# Side-chain choices in a minibinder against an MmcQ/YjbR family protein

The target was a bacterial MmcQ/YjbR family DNA-binding protein.

Target sequence: MQKKSLDKFLLSKPCSKKEFPFGEEITVFKVKNKMFALYWIEEGLIRINLKCDPNDALAYREIYSSVIEGYHMNKKYWNTIILDKSIDNKIIKEMINESYNLVVEKLTKKQKEEIKLNKC

Starting minibinder sequence: NLLKKAEKEFKKILKKSKSGVKFISSELDLKKGKASFLFKGKDGKEVEIPFLGLPRVTEKTLLAMFLLAFRKAQKKSGEKPDNN

Structure prediction before any mutation:
């Protein structure tokens, strides 16, 4: 998946905001100030950190060689995905949706209602 | 074959589950790098879980696919996925 298409999809999530808290080398996406994705380029490839159910994370790592333990993240709840074209873009988009939904699920009832009303 | 071996191990795990989701069938197309897993949800509706762009397949990877597909089918059926 190309960087432009990835950014467009990540920004399409309700109340998604793109930030550079660690400089331009690392692109962070947050919903209600909670990170649901971050990516960087390493060795010419996009690497993205996504939140994941712990059991699903273990399964993804077994199924896809490009899915590894979360780099600089809690490895129980985060995977790193290397966008080396070995994983279909539909699956990458599903993983992004899963990460976004997990983060939103842990928000307050007020924050969840604000998202539904497009009040970011 | 590898798919049937993984299915056998999956069914042992499924017997221990309290889920209302039932396994129906699985398909594997190695030439297209696709797999598909069919379940019946609690409401009687069929739920299909696909995997696309598969790089390689072993018995262990197929078992992981069965388990992940089952957890996704549970979510779509309104259940909390098993922690197995």
């Amino acid at each position: 998946m190309q960087k432009k298409s990835l950014d467009k999809f990540l920004l399409s999530k309700p109340c998604s905001k793109k930030e550079f808290p660690f400089g331009e080398e690392i692109t962070v996406f947050k919903v209600k100030n909670k990170m649901f994705a971050l990516y960087w380029i390493e060795e010419g490839l996009i690497r993205i950190n996504l939140k994941c159910d712990p059991n699903d994370a273990l399964a993804y790592r077994e199924i896809y060689s490009s899915v590894i333990e979360g780099y600089h993240m809690n490895k129980k709840y985060w995977n790193t995905i290397i966008l080396d074209k070995s994983i279909d873009n539909k699956i990458i988009k599903e993983m992004i949706n899963e990460s976004y939904n997990l983060v939103v699920e842990k928000l307050t009832k007020k924050q969840k209602e604000e998202i539904k009303l497009n009040k970011c | 074959n590898l798919l049937k071996k993984a299915e056998k191990e999956f069914k042992k795990i499924l017997k221990k589950s309290k889920s209302g989701v039932k396994f129906i069938s699985s398909e594997l197309d190695l030439k297209k790098g696709k797999a598909s897993f069919l379940f019946k949800g609690k409401d009687g509706k069929e739920v299909e879980i696909p995997f696309l762009g598969l790089p390689r397949v072993t018995e262990k990877t197929l078992l992981a696919m069965f388990l992940l597909a089952f957890r996704k089918a549970q979510k779509k059926s309104g259940e909390k996925p098993d922690n197995n």

Nothing here was measured; every structure and every outcome is a computed prediction.

## The second helix and the strands

Honestly, the R71M mutant looked like a large step backward in predicted binding from the starting design, which remained the incumbent, or best design so far. In the binder's second helix, R71 had formed a salt bridge with target D56 and rested against target N55. Methionine only grazed target D56. Although long and flexible, it has no charge, which probably made it a poor partner for this polar, acidic patch.

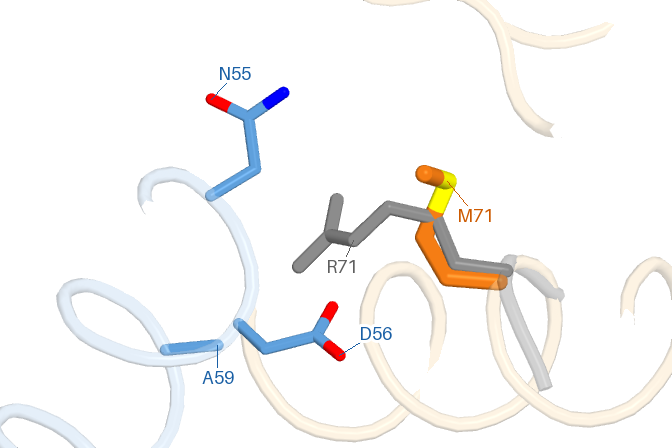
R71M beside target N55, D56 and A59, with the old side chain gray, the new one orange and target residues blue. Only one of the repeated predictions is pictured each time, with dashes for its possible hydrogen bonds; the text follows the consensus of the predictions, so the two can differ.

The A64W variant was predicted to bind much like the incumbent and was not kept. Alanine, in the same helix, sat against target A59, E62 and I63. Tryptophan retained those neighbors and reached target L58, while binder K60 stopped packing against target E62. There was apparently room for a large ring, but the gain and loss may have canceled.

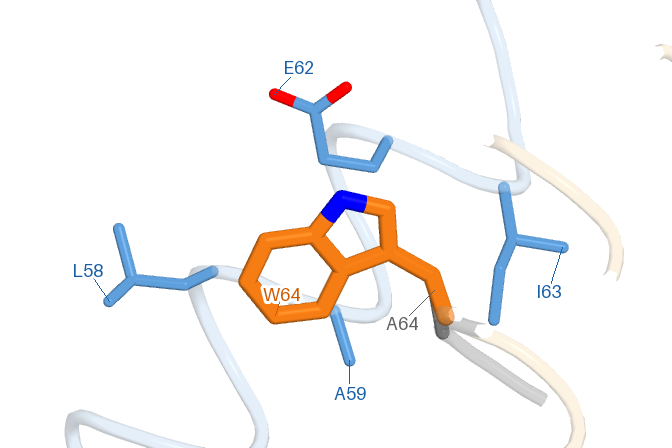
A64W with target L58, A59, E62 and I63.

Given G41A, predicted binding dropped. Neither residue at this position in the binder's second strand made lasting contact with the target, and a new contact between binder L68 and target I63 did not explain the decline. The fold may have favored glycine's small size or backbone freedom.

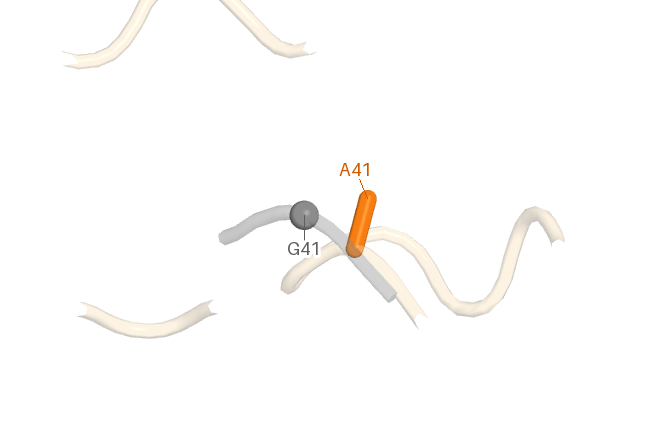
G41A, with no target residue near enough to draw.

When K72W was applied, the modelled binding weakened. From the second helix, lysine had made a hydrogen bond to target Y60 and salt bridges with target E94 and E98. Tryptophan lay against target Y60, I91 and E94 and hydrogen-bonded to target E98, while binder R56 gained a hydrogen bond to the backbone of target E62. These additions apparently could not replace a positive charge beside the glutamates.

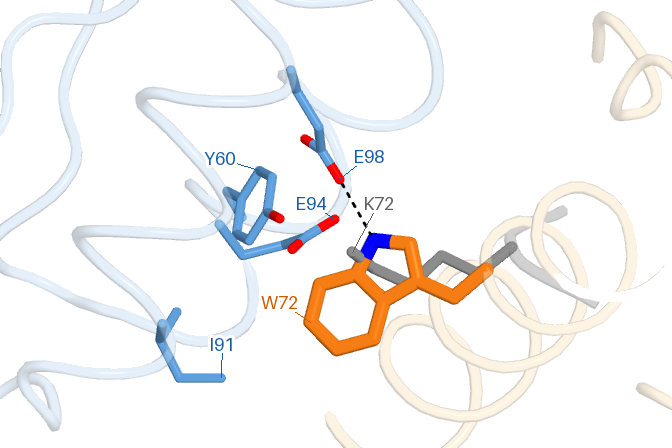
K72W with target Y60, I91, E94 and E98.

The L68I variant was computed to bind the target worse. Leucine, also in the second helix, had spanned target D56, A59 and Y60; isoleucine lost the aspartate contact. The two are equal in size, but isoleucine branches closer to the backbone, so shape probably mattered beyond simple hydrophobicity.

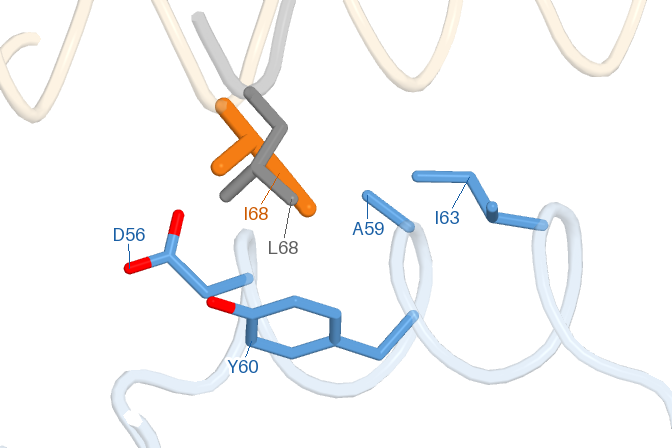
L68I with target D56, A59, Y60 and I63.

There was reason to expect that F51L made binding weaker. The ring, on the binder's third strand, had brushed target I63 and Y64, whereas leucine made no consistent target contact. Binder L68 picked up target I63, but that seemingly did not offset the loss of the ring's reach. The starting design was still the incumbent.

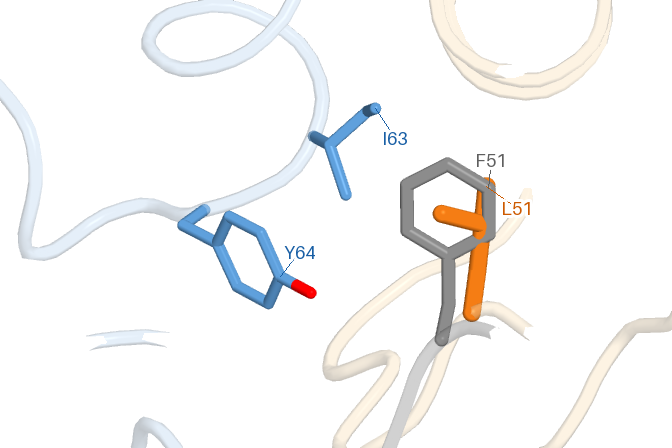
F51L with target I63 and Y64.

## The third strand, its loop and the adjoining helix

The L54N mutant looked like an improvement in predicted binding and became the incumbent. This loop position gave up a light touch on target I63 and Y64 for an equally light one on target S86. More changed around it: binder F51 settled against target Y64, binder L52 reached target I91, and binder R56 hydrogen-bonded to the backbone of target R61, although binder A64 lost target E62. Asparagine readily adopts turn geometries, so it may have helped by letting the loop seat its neighbors better.

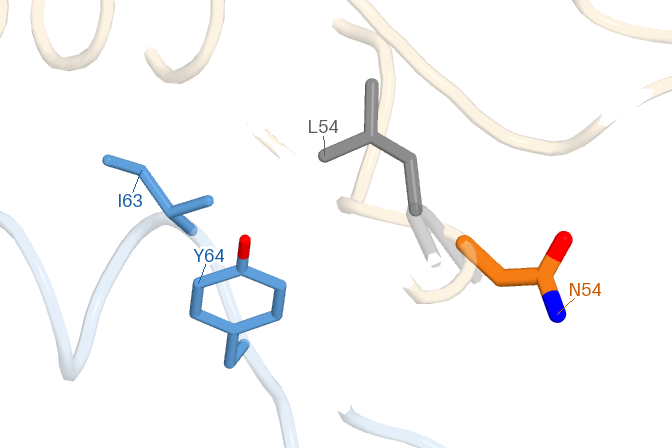
L54N with target I63 and Y64.

The T61S variant was predicted to be a far stronger binder than the incumbent, and was carried forward along with L54N. Threonine, in the second helix, had only skimmed target E62 and I63. Serine fitted against target E62, and binder A64 regained that same partner, while binder L52 lost target I91. Removing threonine's methyl group may have let the helix sit more snugly, though these modest shifts did not fully explain so large a gain.

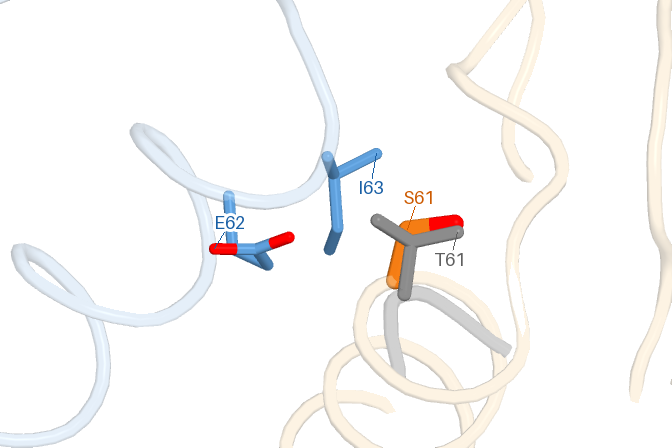
T61S with target E62 and I63.

With L52I, computed binding stayed about level, so leucine remained. Both residues lay against target D88 and used their backbone to hydrogen-bond to target Y64. Isoleucine, whose branching suits a strand, added a main-chain hydrogen bond with target D88 without clear benefit. Reliance on backbone atoms could explain why either side chain served.

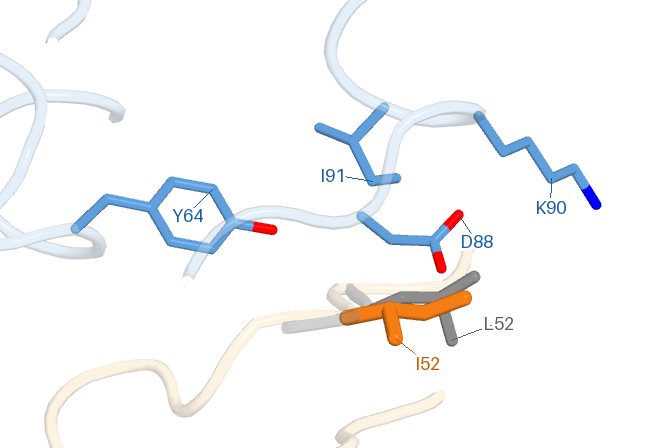
L52I with target Y64, D88, K90 and I91.

With G53N in place, the binder's hold on the target was expected to weaken. The loop glycine had made glancing contact with target Y64, S86, I87 and D88, whereas asparagine pressed more firmly on target S86 and D88. Closer contact alone did not account for the setback; a side chain may have crowded the loop or restricted its shape.

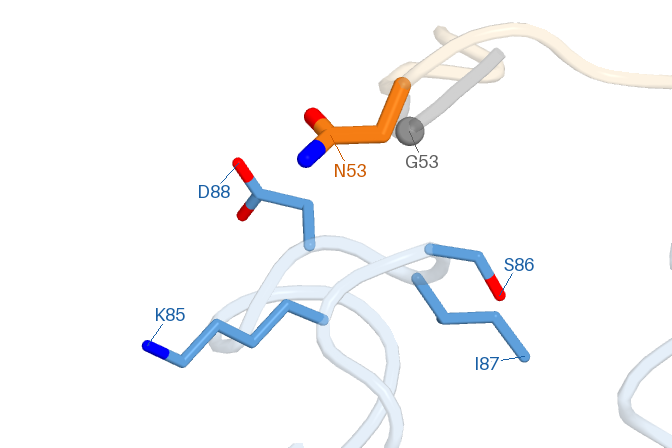
G53N with target K85, S86, I87 and D88.

The F51L variant, now built on L54N+T61S, was predicted to bind about as well as the incumbent and was set aside. Phenylalanine had rested on target I63 and Y64, while leucine only grazed target Y64 and I91. However, binder N54 gained a main-chain hydrogen bond with target S86, and binder L68 reached target I63. The altered loop may have compensated for the missing ring: the same mutation can fare differently in another background.

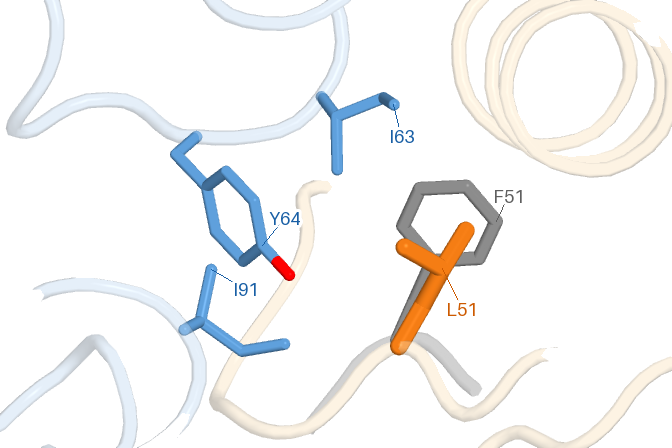
F51L with target I63, Y64 and I91.

There was reason to expect weaker binding from M65L. Both side chains met target I63 from the second helix, but their surroundings differed. Binder S61 gained hydrogen bonds to target E62, and binder L68 reached target I63. Meanwhile, binder F51 lost target I63, binder A64 lost target A59, and the backbone of binder L52 lost its hydrogen bond to target Y64. Flexible, unbranched methionine perhaps allowed helix and strand to fit the target simultaneously.

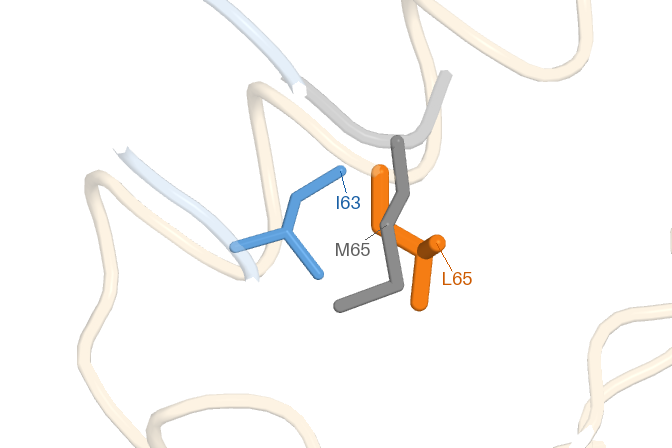
M65L with target I63.

Honestly, the L68P mutant looked like a major step backward in the predictions. Leucine had covered target D56, A59 and Y60, but with proline no reliable bound arrangement emerged. Proline lacks the backbone hydrogen needed for helical hydrogen bonding, so it probably distorted the second helix. L54N+T61S remained the incumbent.

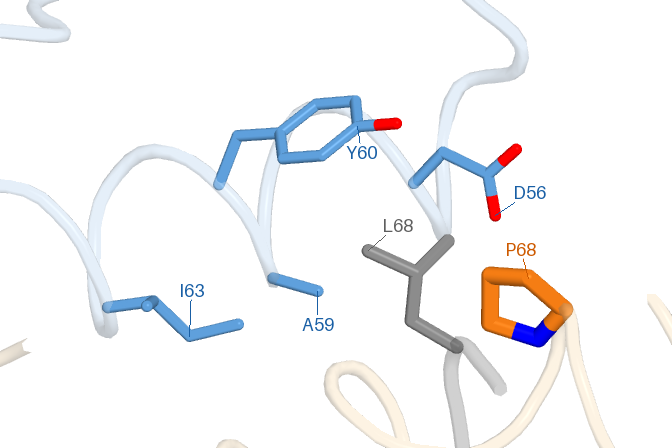
L68P with target D56, A59, Y60 and I63.

## The binder's tail

The N84R variant was essentially no different from the incumbent in predicted binding and was not retained. Asparagine and arginine alike only flicked against target N55. At the presumably mobile end of the chain, the added positive charge found no acidic partner on the target.

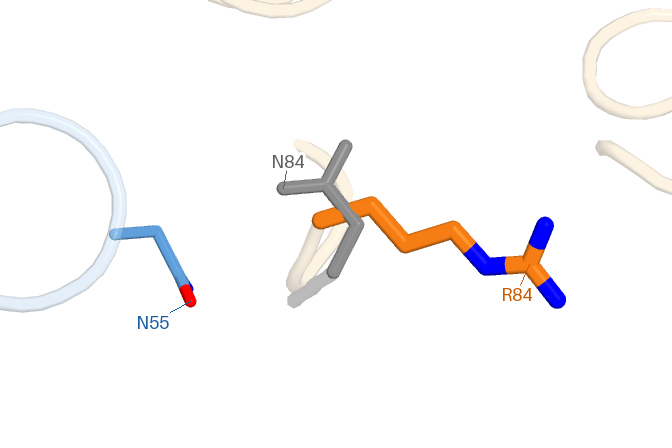
N84R with target N55.

## Around target E62, I63 and Y64

Given P55F, predicted binding rose, and the mutation joined the incumbent. Proline in this loop had been only loosely in touch with target I63 and Y64, whereas phenylalanine packed against both. Binder L52 regained target I91, and main-chain hydrogen bonds formed between binder L52 and target D88 and between binder N54 and target S86. The aromatic ring likely covered the hydrophobic patch better, and releasing proline's constraint may have helped the backbones pair.

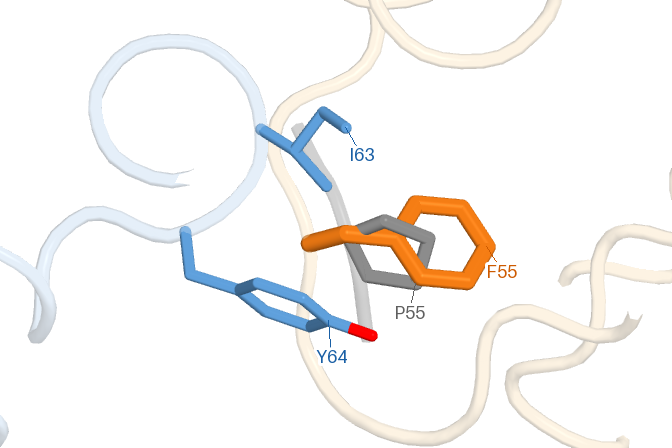
P55F with target I63 and Y64.

When A64I was applied, modelled binding persisted largely unchanged, and alanine stayed. Isoleucine met the same target residues, A59, E62 and I63, while binder S61 lost its packing against target E62. As with tryptophan, extra bulk seemed to be tolerated at the expense of a neighbor's contact.

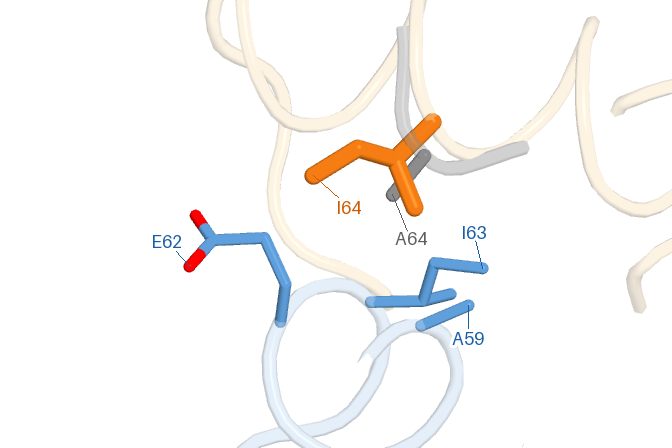
A64I with target A59, E62 and I63.

The K60H variant was computed to bind the target about as well, leaving the incumbent in place. Histidine, early in the second helix, still leaned on target E62 but lacked lysine's salt bridge to it. That charge pair apparently contributed little, perhaps because water competed for it.

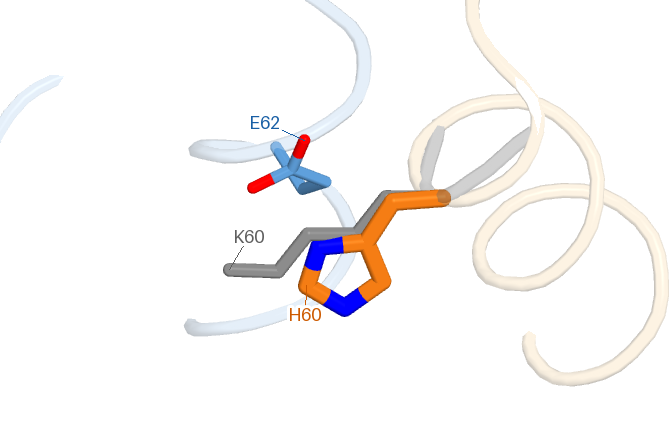
K60H with target E62.

## The interface as a whole

The best design was L54N+T61S+P55F. It was predicted to bind far better than the start, and its interface was modelled with confidence.

Final sequence: NLLKKAEKEFKKILKKSKSGVKFISSELDLKKGKASFLFKGKDGKEVEIPFLGNFRVTEKSLLAMFLLAFRKAQKKSGEKPDNN

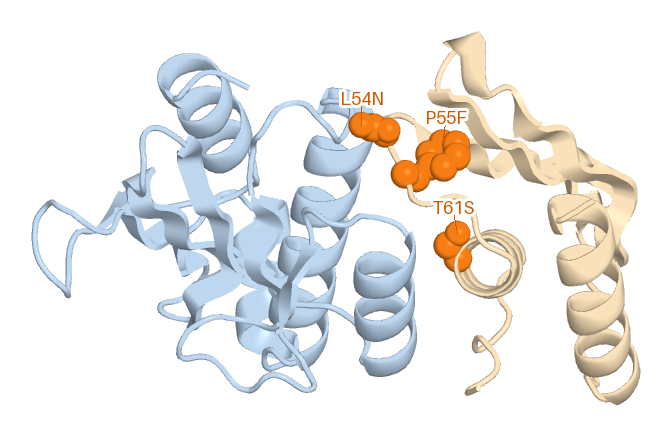
The final complex, with the target pale blue, the binder pale orange and side chains that differ from the start as orange spheres.

The predictions favored a binder helix that combined positive charges with well-shaped hydrophobic side chains. Binder R71 paired with target D53 and D56, and binder K72 with target E94 and E98. Binder K75 also paired with target D56, though it was never varied. Leucine was preferred at binder position 68, against target D56, A59 and Y60, as were methionine at 65, against target I63, and a small serine at 61, against target E62.

In the binder's strand and loop, the predictions favored aromatic cover of target I63 and Y64 by binder F55 and, depending on background, F51. Asparagine at binder position 54 and leucine or isoleucine at 52 suited backbone pairing with target S86 and D88.

On the binder, extra bulk at 64, histidine at 60 and arginine at 84 offered no predicted advantage. The changes to avoid were hydrophobic replacements for R71 or K72, side chains in place of G41 or G53, altered branching at 65 or 68, and proline within the contact helix.